The target was a Hedgehog/Intein (Hint) domain-containing protein from Rhodobacterales, possibly a single domain of it: MKRPFQHHGETLNGPLAHGFAVIPDDVNPLPVTTRAVHLGGGGDLKVTFVSGDEVTLQNLASGWHPLRLSKVWQTGTTAAAIVGGW

The starting binder was a nanobody (VHH), numbered here sequentially rather than by an antibody scheme: EVQLVESGGGTVQPGGSLRLSCEVSGTSFRIFYMGWDRQAPGKQRELVATITNNGRTSYADSVKGRFAISRDKDKNTVYLEMNNLKPEDTAVYYCDVFAFILSAGEFGESWGQGTQVTVSS

Predicted structure:
């Protein structure tokens, strides 16, 4: 049920409730779209956003990144221990 | 909520081997990956190796072919077998765990106190 009152909408999307270990894959999309990903080891992350945009995010720090993704590519990804959340 | 106990550190000669272990305990968590970081004096902490809950491993370039990470699925224990050790491997090694904490309904990452590995002639 959507709230009729708008304040802190983007900061109050709710905490992540689900997670899965990401297997970077040039062929297959993610099993579910993410709202964020966690990197155990920082580096480059080649992704497809839910919009369809393909981007290499360079030199990401370890930790959480608020990314709504449909795919994480094997080629172009050097980040490690990637966990998707939704 | 989760607690980590590292062991297996020590002093060895170059070319030697060590096996680190880390036991994860606590209640109501679901692990996504475990791993090892290290920090040498005056250096930044670096990721050494990780293993995900589906078995995917990753290694720092400096240790590939020499170190092997594994886990005991029954005990929530991660191991780091370190072979052909070199003086540049000298560091404090920290166990790393990333999990969903069921009681809190949120993700959490924890590190141990560290175990010293010293490689000297």
């Amino acid at each position: 049920m959507k709230r009729p009152f708008q304040h802190h909408g983007e900061t109050l999307n709710g905490p992540l409730a689900h997670g899965f270990a990401v297997i970077p894959d040039d062929v297959n999309p993610l099993p579910v779209t993410t709202r964020a990903v966690h990197l155990g080891g920082g580096g480059d992350l080649k992704v497809t956003f839910v919009s369809g945009d393909e981007v290499t995010l360079q030199n990401l720090a370890s930790g959480w990144h608020p990314l709504r993704l449909s795919k994480v590519w094997q080629t172009g990804t050097t980040a490690a221990a990637i966990v998707g959340g939704w | 909520e989760v607690q980590l106990v590292e062991s297996g550190g020590g002093t060895v000669q170059p070319g030697g081997s060590l096996r680190l272990s880390c036991e994860v305990s606590g209640t109501s968590f679901r692990i996504f990956y475990m791993g090892w970081d290290r920090q040498a004096p005056g250096k930044q902490r670096e990721l050494v190796a990780t293993i995900t809950n589906n078995g995917r491993t990753s290694y720092a370039d400096s240790v590939k072919g020499r170190f092997a990470i594994s886990r005991d699925k029954d005990k929530n224990t991660v191991y780091l077998e370190m072979n052909n050790l070199k003086p540049e491997d000298t560091a404090v090694y920290y166990c790393d765990v990333f999990a969903f904490i069921l009681s809190a309904g949120e993700f959490g990452e924890s590190w141990g106190q560290g175990t010293q590995v010293t490689v000297s002639s």

The site was a largely nonpolar patch of strands and adjoining loops, taking in the target's Leu16 to Pro24, His38, Gly40, Trp64 and the stretch around Ala81 and Val83. Its glycines and alanines left room for binder side chains to approach the backbone. The nanobody initially covered it with Phe32 and Tyr33 from CDR1, Thr50 and Asn54 from CDR2, and Phe98, Phe100 and Phe107 from CDR3. All structures and binding effects described here were computed, and only experiments could confirm them.

The first candidate, p.Phe32Leu + p.Arg56Tyr + p.Phe100Val, gave a large predicted loss against the starting design, the initial baseline. Phe32 had rested on the target's Gly19, Phe20 and Val83, and Phe100 on its Ala17, while Arg56 only grazed target residues Val22 to Pro24. No reliable binding mode emerged. Removing two aromatic rings may have left flat surface uncovered, but the three effects could not be separated.

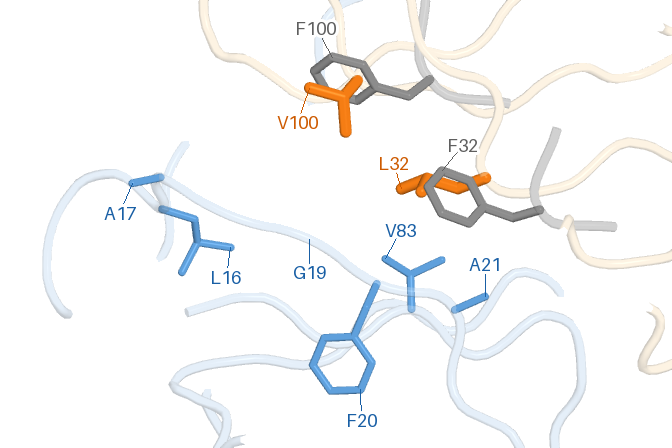
p.Phe32Leu and p.Phe100Val near the target's Ala17, Gly19, Phe20 and Val83, with old side chains gray, new ones orange and target residues blue. The close-ups each come from a single predicted structure, whose polar contacts are dashed; the description keeps to bonds found in a majority of the models.

Predicted affinity was also much lower for p.Tyr33Thr + p.Phe98Met + p.Gly105Leu, which could not be placed with confidence. Tyr33 had covered the target's His38, Gly40, Ala81 and Val83, a span probably beyond a short threonine. Phe98 had met the target's His38, Trp64 and Val83, and Gly105 had skimmed its Leu16, so either of those changes could have contributed.

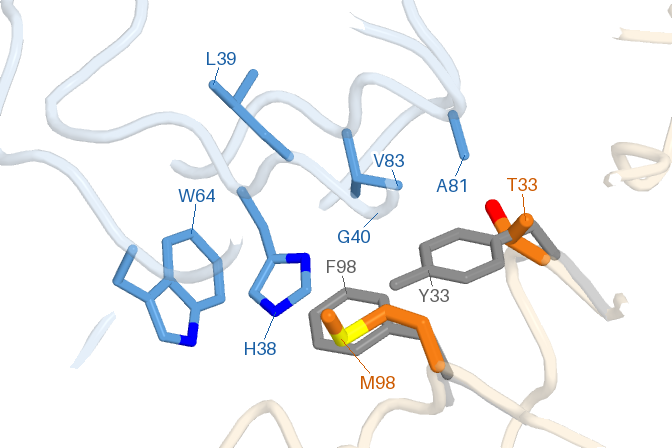
p.Tyr33Thr and p.Phe98Met, overlaid on the baseline pose, near the target's His38, Gly40, Trp64, Ala81 and Val83.

On its own, p.Asn54Tyr underperformed in silico. Asn54 had lain against the target's Ile23, and although tyrosine offered that residue more nonpolar surface, the modelled binding mode became uncertain. The ring may have been too bulky for this part of CDR2.

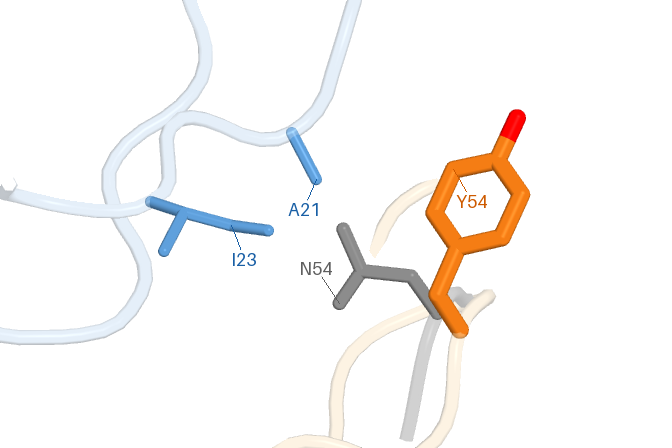
p.Asn54Tyr, overlaid on the baseline pose, beside the target's Ala21 and Ile23.

The combination p.Thr52Glu + p.Ser58His + p.Phe98Leu produced a predicted gain and became the baseline. Thr52 and Ser58 had scarcely reached the target's Ala81 and Ala80, respectively, whereas the longer Glu52 and His58 settled against them. Leu98 kept the target's His38 and Val83 but gave up Trp64.

Elsewhere, Arg56 gained a hydrogen bond to the backbone of the target's Val22, and Glu109 gained one to its His38. Phe107 picked up the target's Val83 as Tyr33 lost it. This suggested a reseating of the interface, for which no single substitution could take credit.

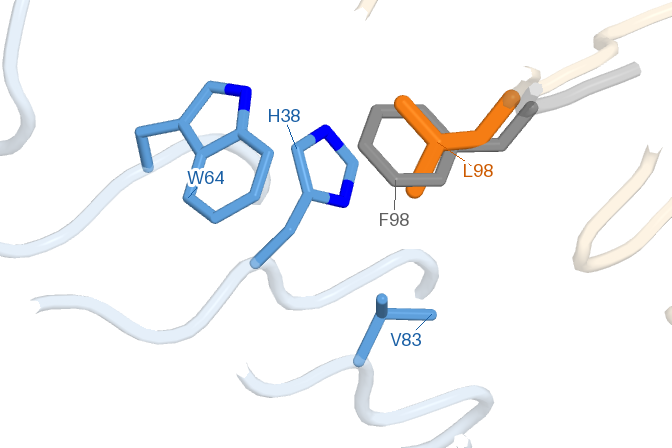
p.Phe98Leu among the target's His38, Trp64 and Val83.

With p.Thr50Val + p.Asp96Glu + p.Glu109Met came a large predicted loss. Thr50 had contacted the target's Ala81, and Asp96 had just brushed its Gly40. The candidate yielded no trustworthy pose, but methionine could not have replaced Glu109's hydrogen bond to the target's His38, and the longer Glu96 may have crowded the interface.

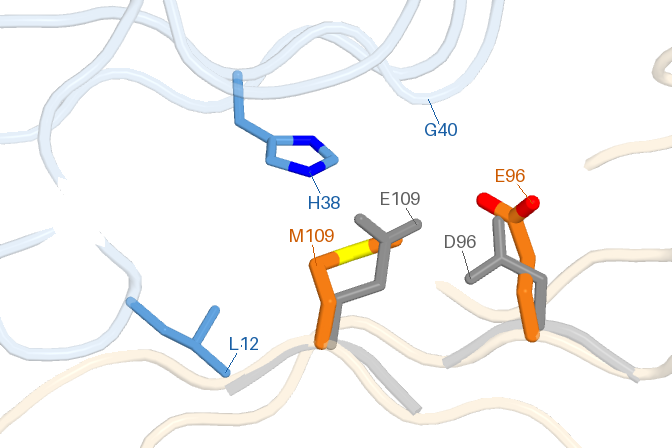
p.Glu109Met and p.Asp96Glu, overlaid on the baseline pose, near the target's Leu12, His38 and Gly40.

Next, p.Phe32Met + p.Glu52Tyr + p.Asn54Ser underperformed heavily in silico. It put a flexible chain in place of the ring on the target's Gly19, Phe20 and Val83, and a bulky ring where Glu52 had met its Ala81. Either might explain the poorly defined complex. Asn54, by then only in glancing contact with the target's Ile23, seemed to have less to lose.

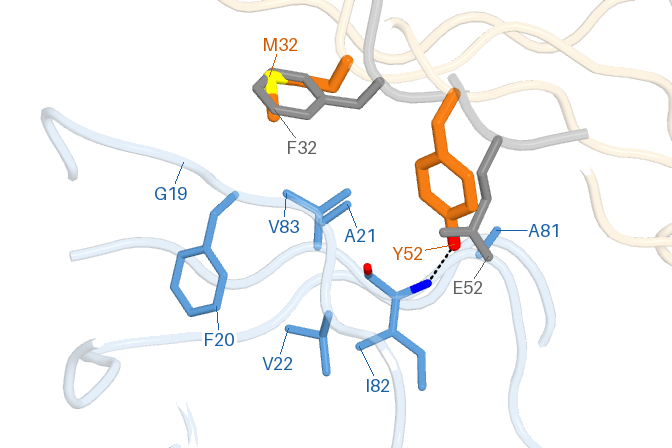
p.Phe32Met and p.Glu52Tyr near the target's Gly19, Phe20, Ala81 and Val83.

Predicted affinity was essentially unchanged by p.Thr50Leu + p.His58Val + p.Glu106Lys, so the baseline stayed. Leu50 contacted the target's Gly40 instead of Ala81, and Val58 took over histidine's contact with its Ala80. Lys106 grazed the target's Leu16, where glutamate had no stable partner. Arg56 lost its hold on the target's Val22 and Ile23, so small gains and losses may have cancelled.

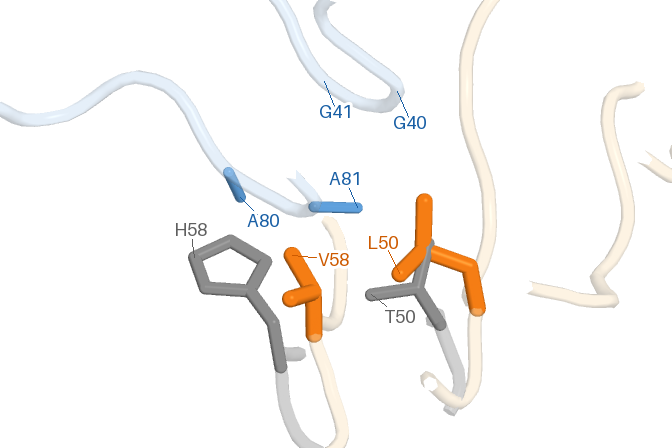
p.Thr50Leu and p.His58Val near the target's Gly40, Gly41, Ala80 and Ala81.

The candidate p.Arg30Tyr + p.Arg56Ala + p.Phe107Ala showed a steep predicted loss. Phe107 had spread across the target's Leu16, His18, Gly19, Trp64 and Val83, and Arg56 had bonded to its Val22 backbone while leaning on Ile23. Alanine could do neither job, which plausibly explained the absence of a convincing complex. Arg30 had only skirted the target's Gly19.

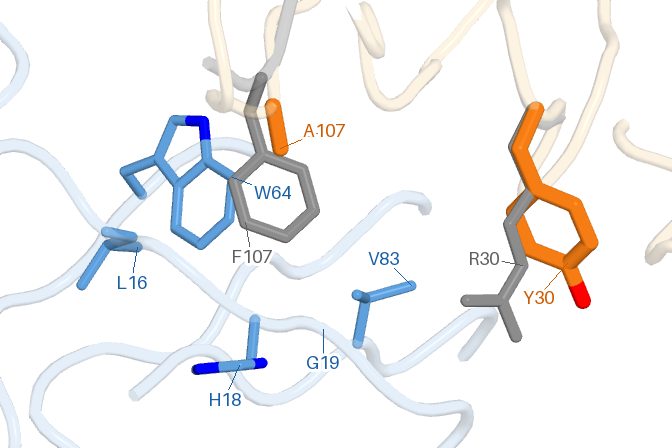
p.Phe107Ala and p.Arg30Tyr near the target's Leu16, His18, Gly19, Trp64 and Val83.

For p.Phe32Ile + p.Leu98Met + p.Glu106Ser, predicted affinity was far lower and the binding mode unresolved. Glu106 had no persistent target contact, so suspicion fell on the other two positions. Phe32 and Leu98 both met the target's Val83, and their replacements preserved hydrophobicity but altered shape.

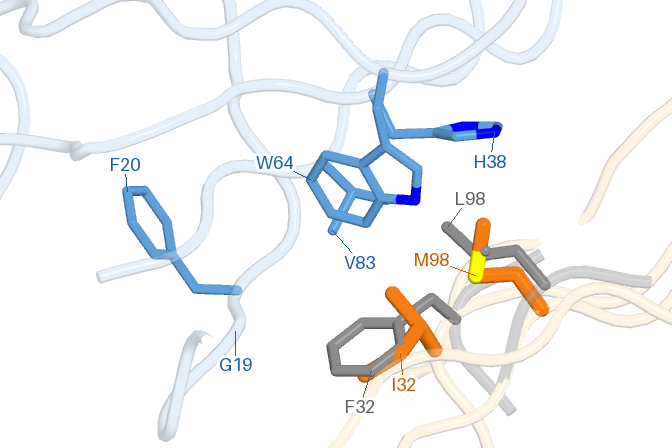
p.Phe32Ile and p.Leu98Met near the target's Gly19, Phe20, His38, Trp64 and Val83.

A large predicted loss also followed p.Phe32Ile + p.Arg56Tyr + p.Gly108Arg, again without a dependable pose. Besides removing the ring from the target's Gly19 and Phe20, it took away the guanidinium group that could donate a hydrogen bond to its Val22 backbone. Gly108 had no regular target partner, though arginine there might have restricted CDR3.

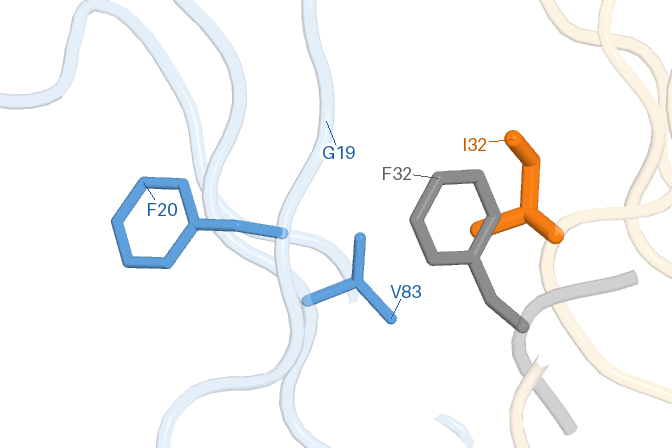
p.Phe32Ile beside the target's Gly19, Phe20 and Val83.

The related p.Phe32Ile + p.Glu106Ser + p.Gly108Lys likewise underperformed by a wide margin in silico, with its placement uncertain. Of the replaced residues, only Phe32 had consistently touched the target. That pointed toward the missing ring, although an indirect effect on the shape of CDR3 remained possible.

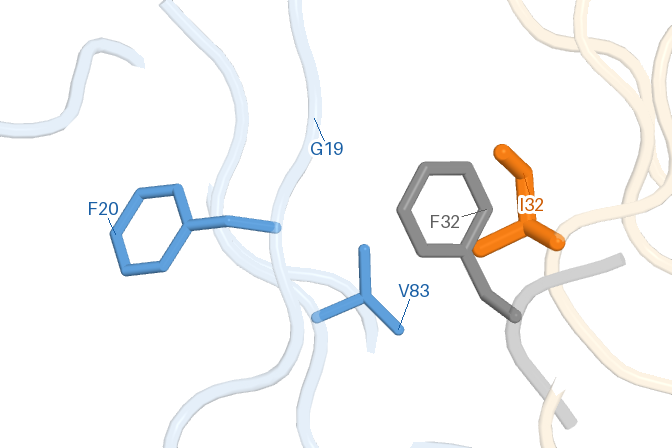
p.Phe32Ile with the target's Gly19, Phe20 and Val83.

The single substitution p.Gly105Ser was neutral in silico and was not kept. Glycine had brushed the target's Leu16, and serine lightly touched both Leu16 and Ala17. This peripheral position apparently accommodated a small polar group without benefiting from it.

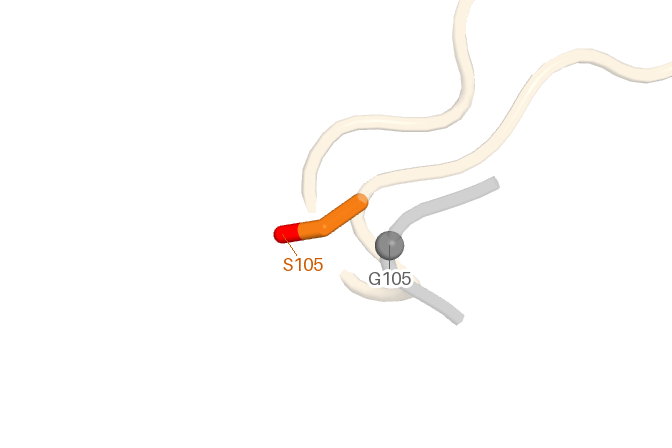
p.Gly105Ser, with no target residue close enough to be drawn.

Tested alone, p.Thr50Val outperformed the baseline in silico and replaced it. Both side chains sat against the target's Ala81, so the likely difference was chemical. Valine kept threonine's branched shape but exchanged a hydroxyl for a methyl, a better match for alanine's nonpolar side chain. The earlier loss with Val50 therefore probably arose from p.Asp96Glu, p.Glu109Met or the combination.

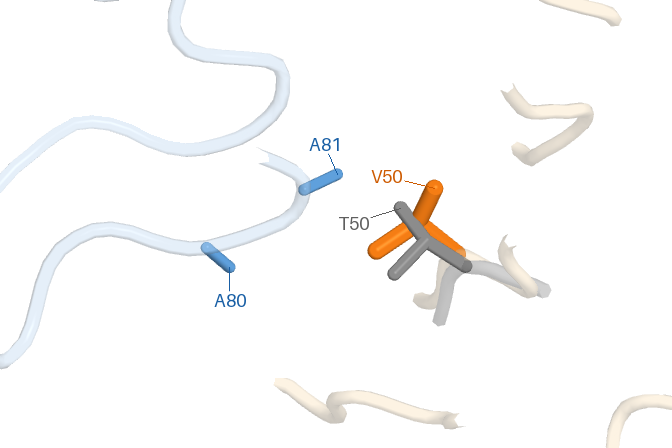
p.Thr50Val beside the target's Ala80 and Ala81.

Predicted affinity was higher with p.Asn54Asp + p.Gly105Ser + p.Glu109His, and all three were carried forward. Asp54 stayed at the fringe of the target's Ile23, and Ser105, like the glycine in this baseline, skimmed its Leu16 and Ala17. His109 preserved the hydrogen bond to the target's His38, while Phe100 gained contact with its His18. Serine's earlier neutrality hinted that the other substitutions mattered more, but such similar contacts did not settle the cause.

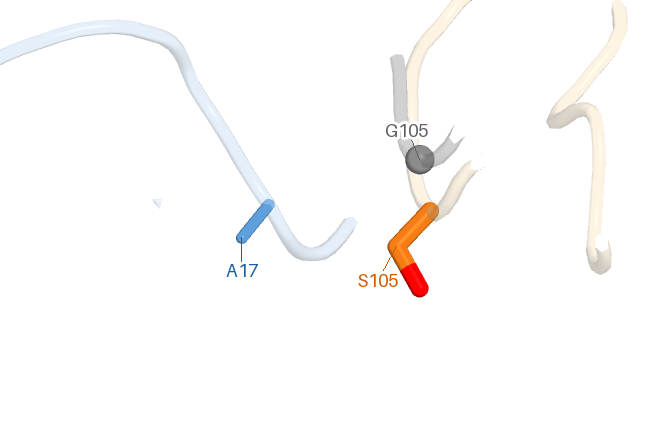
p.Gly105Ser beside the target's Ala17.

Introducing p.Val50Pro caused a large predicted loss. Proline still contacted the target's Ala81, so the contacts did not explain it. Because proline lacks an amide hydrogen and restricts the backbone, it may have strained the nanobody strand leading into CDR2.

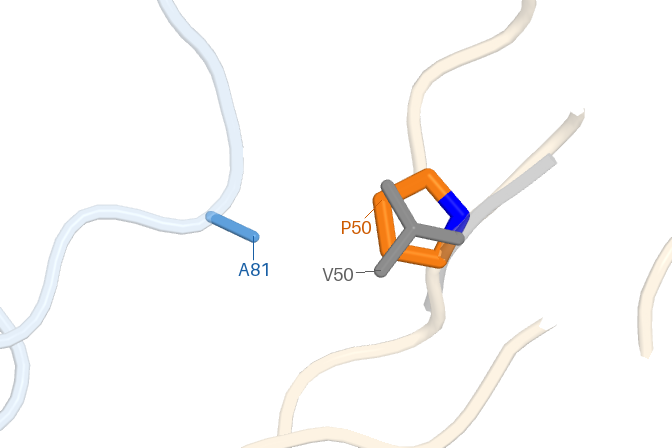
p.Val50Pro beside the target's Ala81.

With p.Val50Ser + p.Arg56His + p.Leu98Val, predicted affinity fell sharply and no credible pose remained. Serine returned a hydroxyl to the position facing the target's Ala81, and histidine probably could not reach its Val22 backbone as arginine had. Valine shortened the side chain spanning the target's His38 and Val83. Any of these could have contributed.

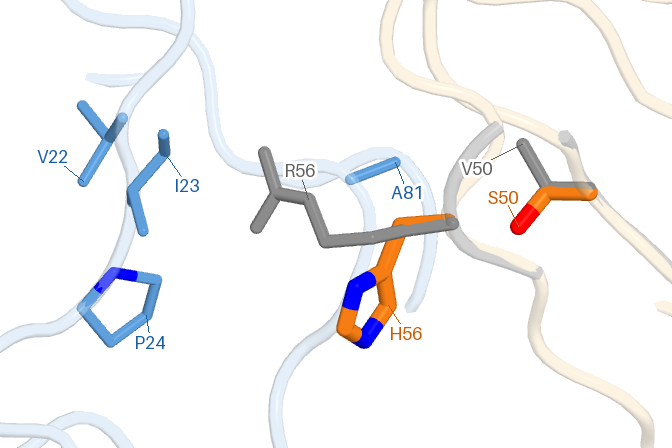
p.Arg56His and p.Val50Ser, overlaid on the baseline pose, near the target's Val22, Ile23, Pro24 and Ala81.

By itself, p.Phe32Ile underperformed severely in silico, leaving the complex ill-defined. This isolated a substitution previously seen only in combinations. A flat ring presumably covered the target's Gly19, Phe20 and Val83 in a way that a branched aliphatic chain could not, consistent with the losses in candidates carrying leucine or methionine there.

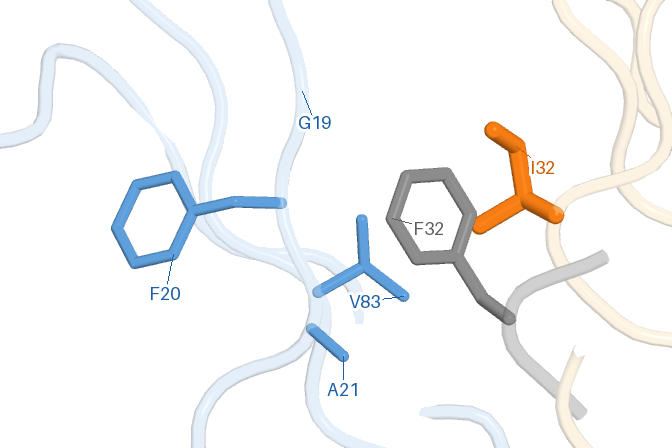
p.Phe32Ile near the target's Gly19, Phe20, Ala21 and Val83.

The substitution p.Leu98Gln gave a large predicted loss, with no well-supported binding mode. Leucine had nestled against the target's His38 and Val83. Glutamine was similar in size but probably brought a polar amide into a sheltered spot without satisfying its hydrogen-bonding needs.

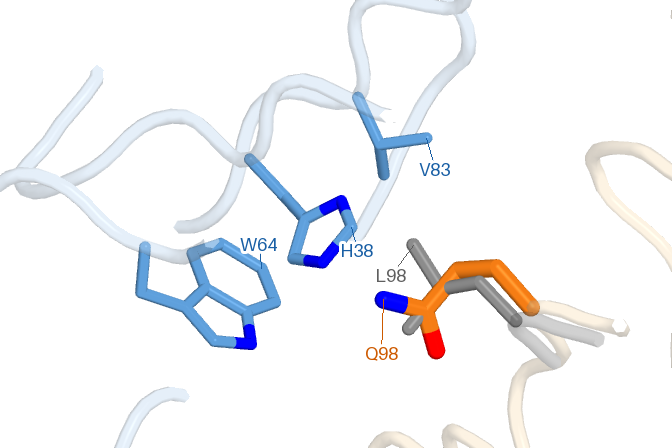
p.Leu98Gln among the target's His38, Trp64 and Val83.

The best design overall carried p.Thr50Val + p.Thr52Glu + p.Asn54Asp + p.Ser58His + p.Phe98Leu + p.Gly105Ser + p.Glu109His. It far outperformed the starting nanobody in silico, with a confidently modelled interface, and had this sequence: EVQLVESGGGTVQPGGSLRLSCEVSGTSFRIFYMGWDRQAPGKQRELVAVIENDGRTHYADSVKGRFAISRDKDKNTVYLEMNNLKPEDTAVYYCDVLAFILSASEFGHSWGQGTQVTVSS

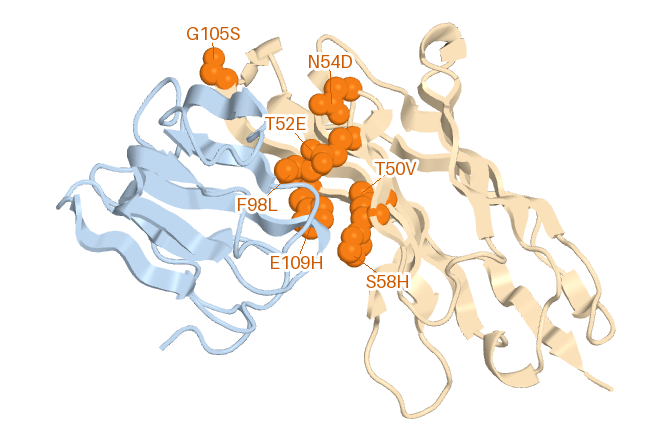
The whole final complex, with the target pale blue, the binder pale orange and side chains that differ from the start shown as orange spheres.

Taken together, the predictions favored a binder with a nonpolar center. The clearest preference was for Phe32 over the target's Gly19, Phe20 and Val83. Leu98 suited the target's His38 and Val83, and Val50 its Ala81. The best design also kept Tyr33 on the target's His38, Gly40 and Ala81, Phe100 on its Ala17 and His18, and Phe107 across a broad patch from its Leu16 to Trp64, Val83 and Gly85. Those three rings were only ever replaced in combinations, so their individual importance was inferred.

Around that center, the models favored polar side chains able to reach a partner: Arg30 and Arg56 bonded to the backbone of the target's Gly19 and Val22, respectively, and His109 to its His38. Glu52 and His58 added contact with the target's Ala81 and Ala80, while binder positions 58, 105 and 106 appeared relatively tolerant. The predictions argued most directly against isoleucine at binder position 32, proline at 50, tyrosine at 54 and glutamine at 98. More tentatively, they disfavored any nonaromatic residue at 32, shrinking the other interface rings retained in the best design, or removing the hydrogen-bonding groups at 56 and 109.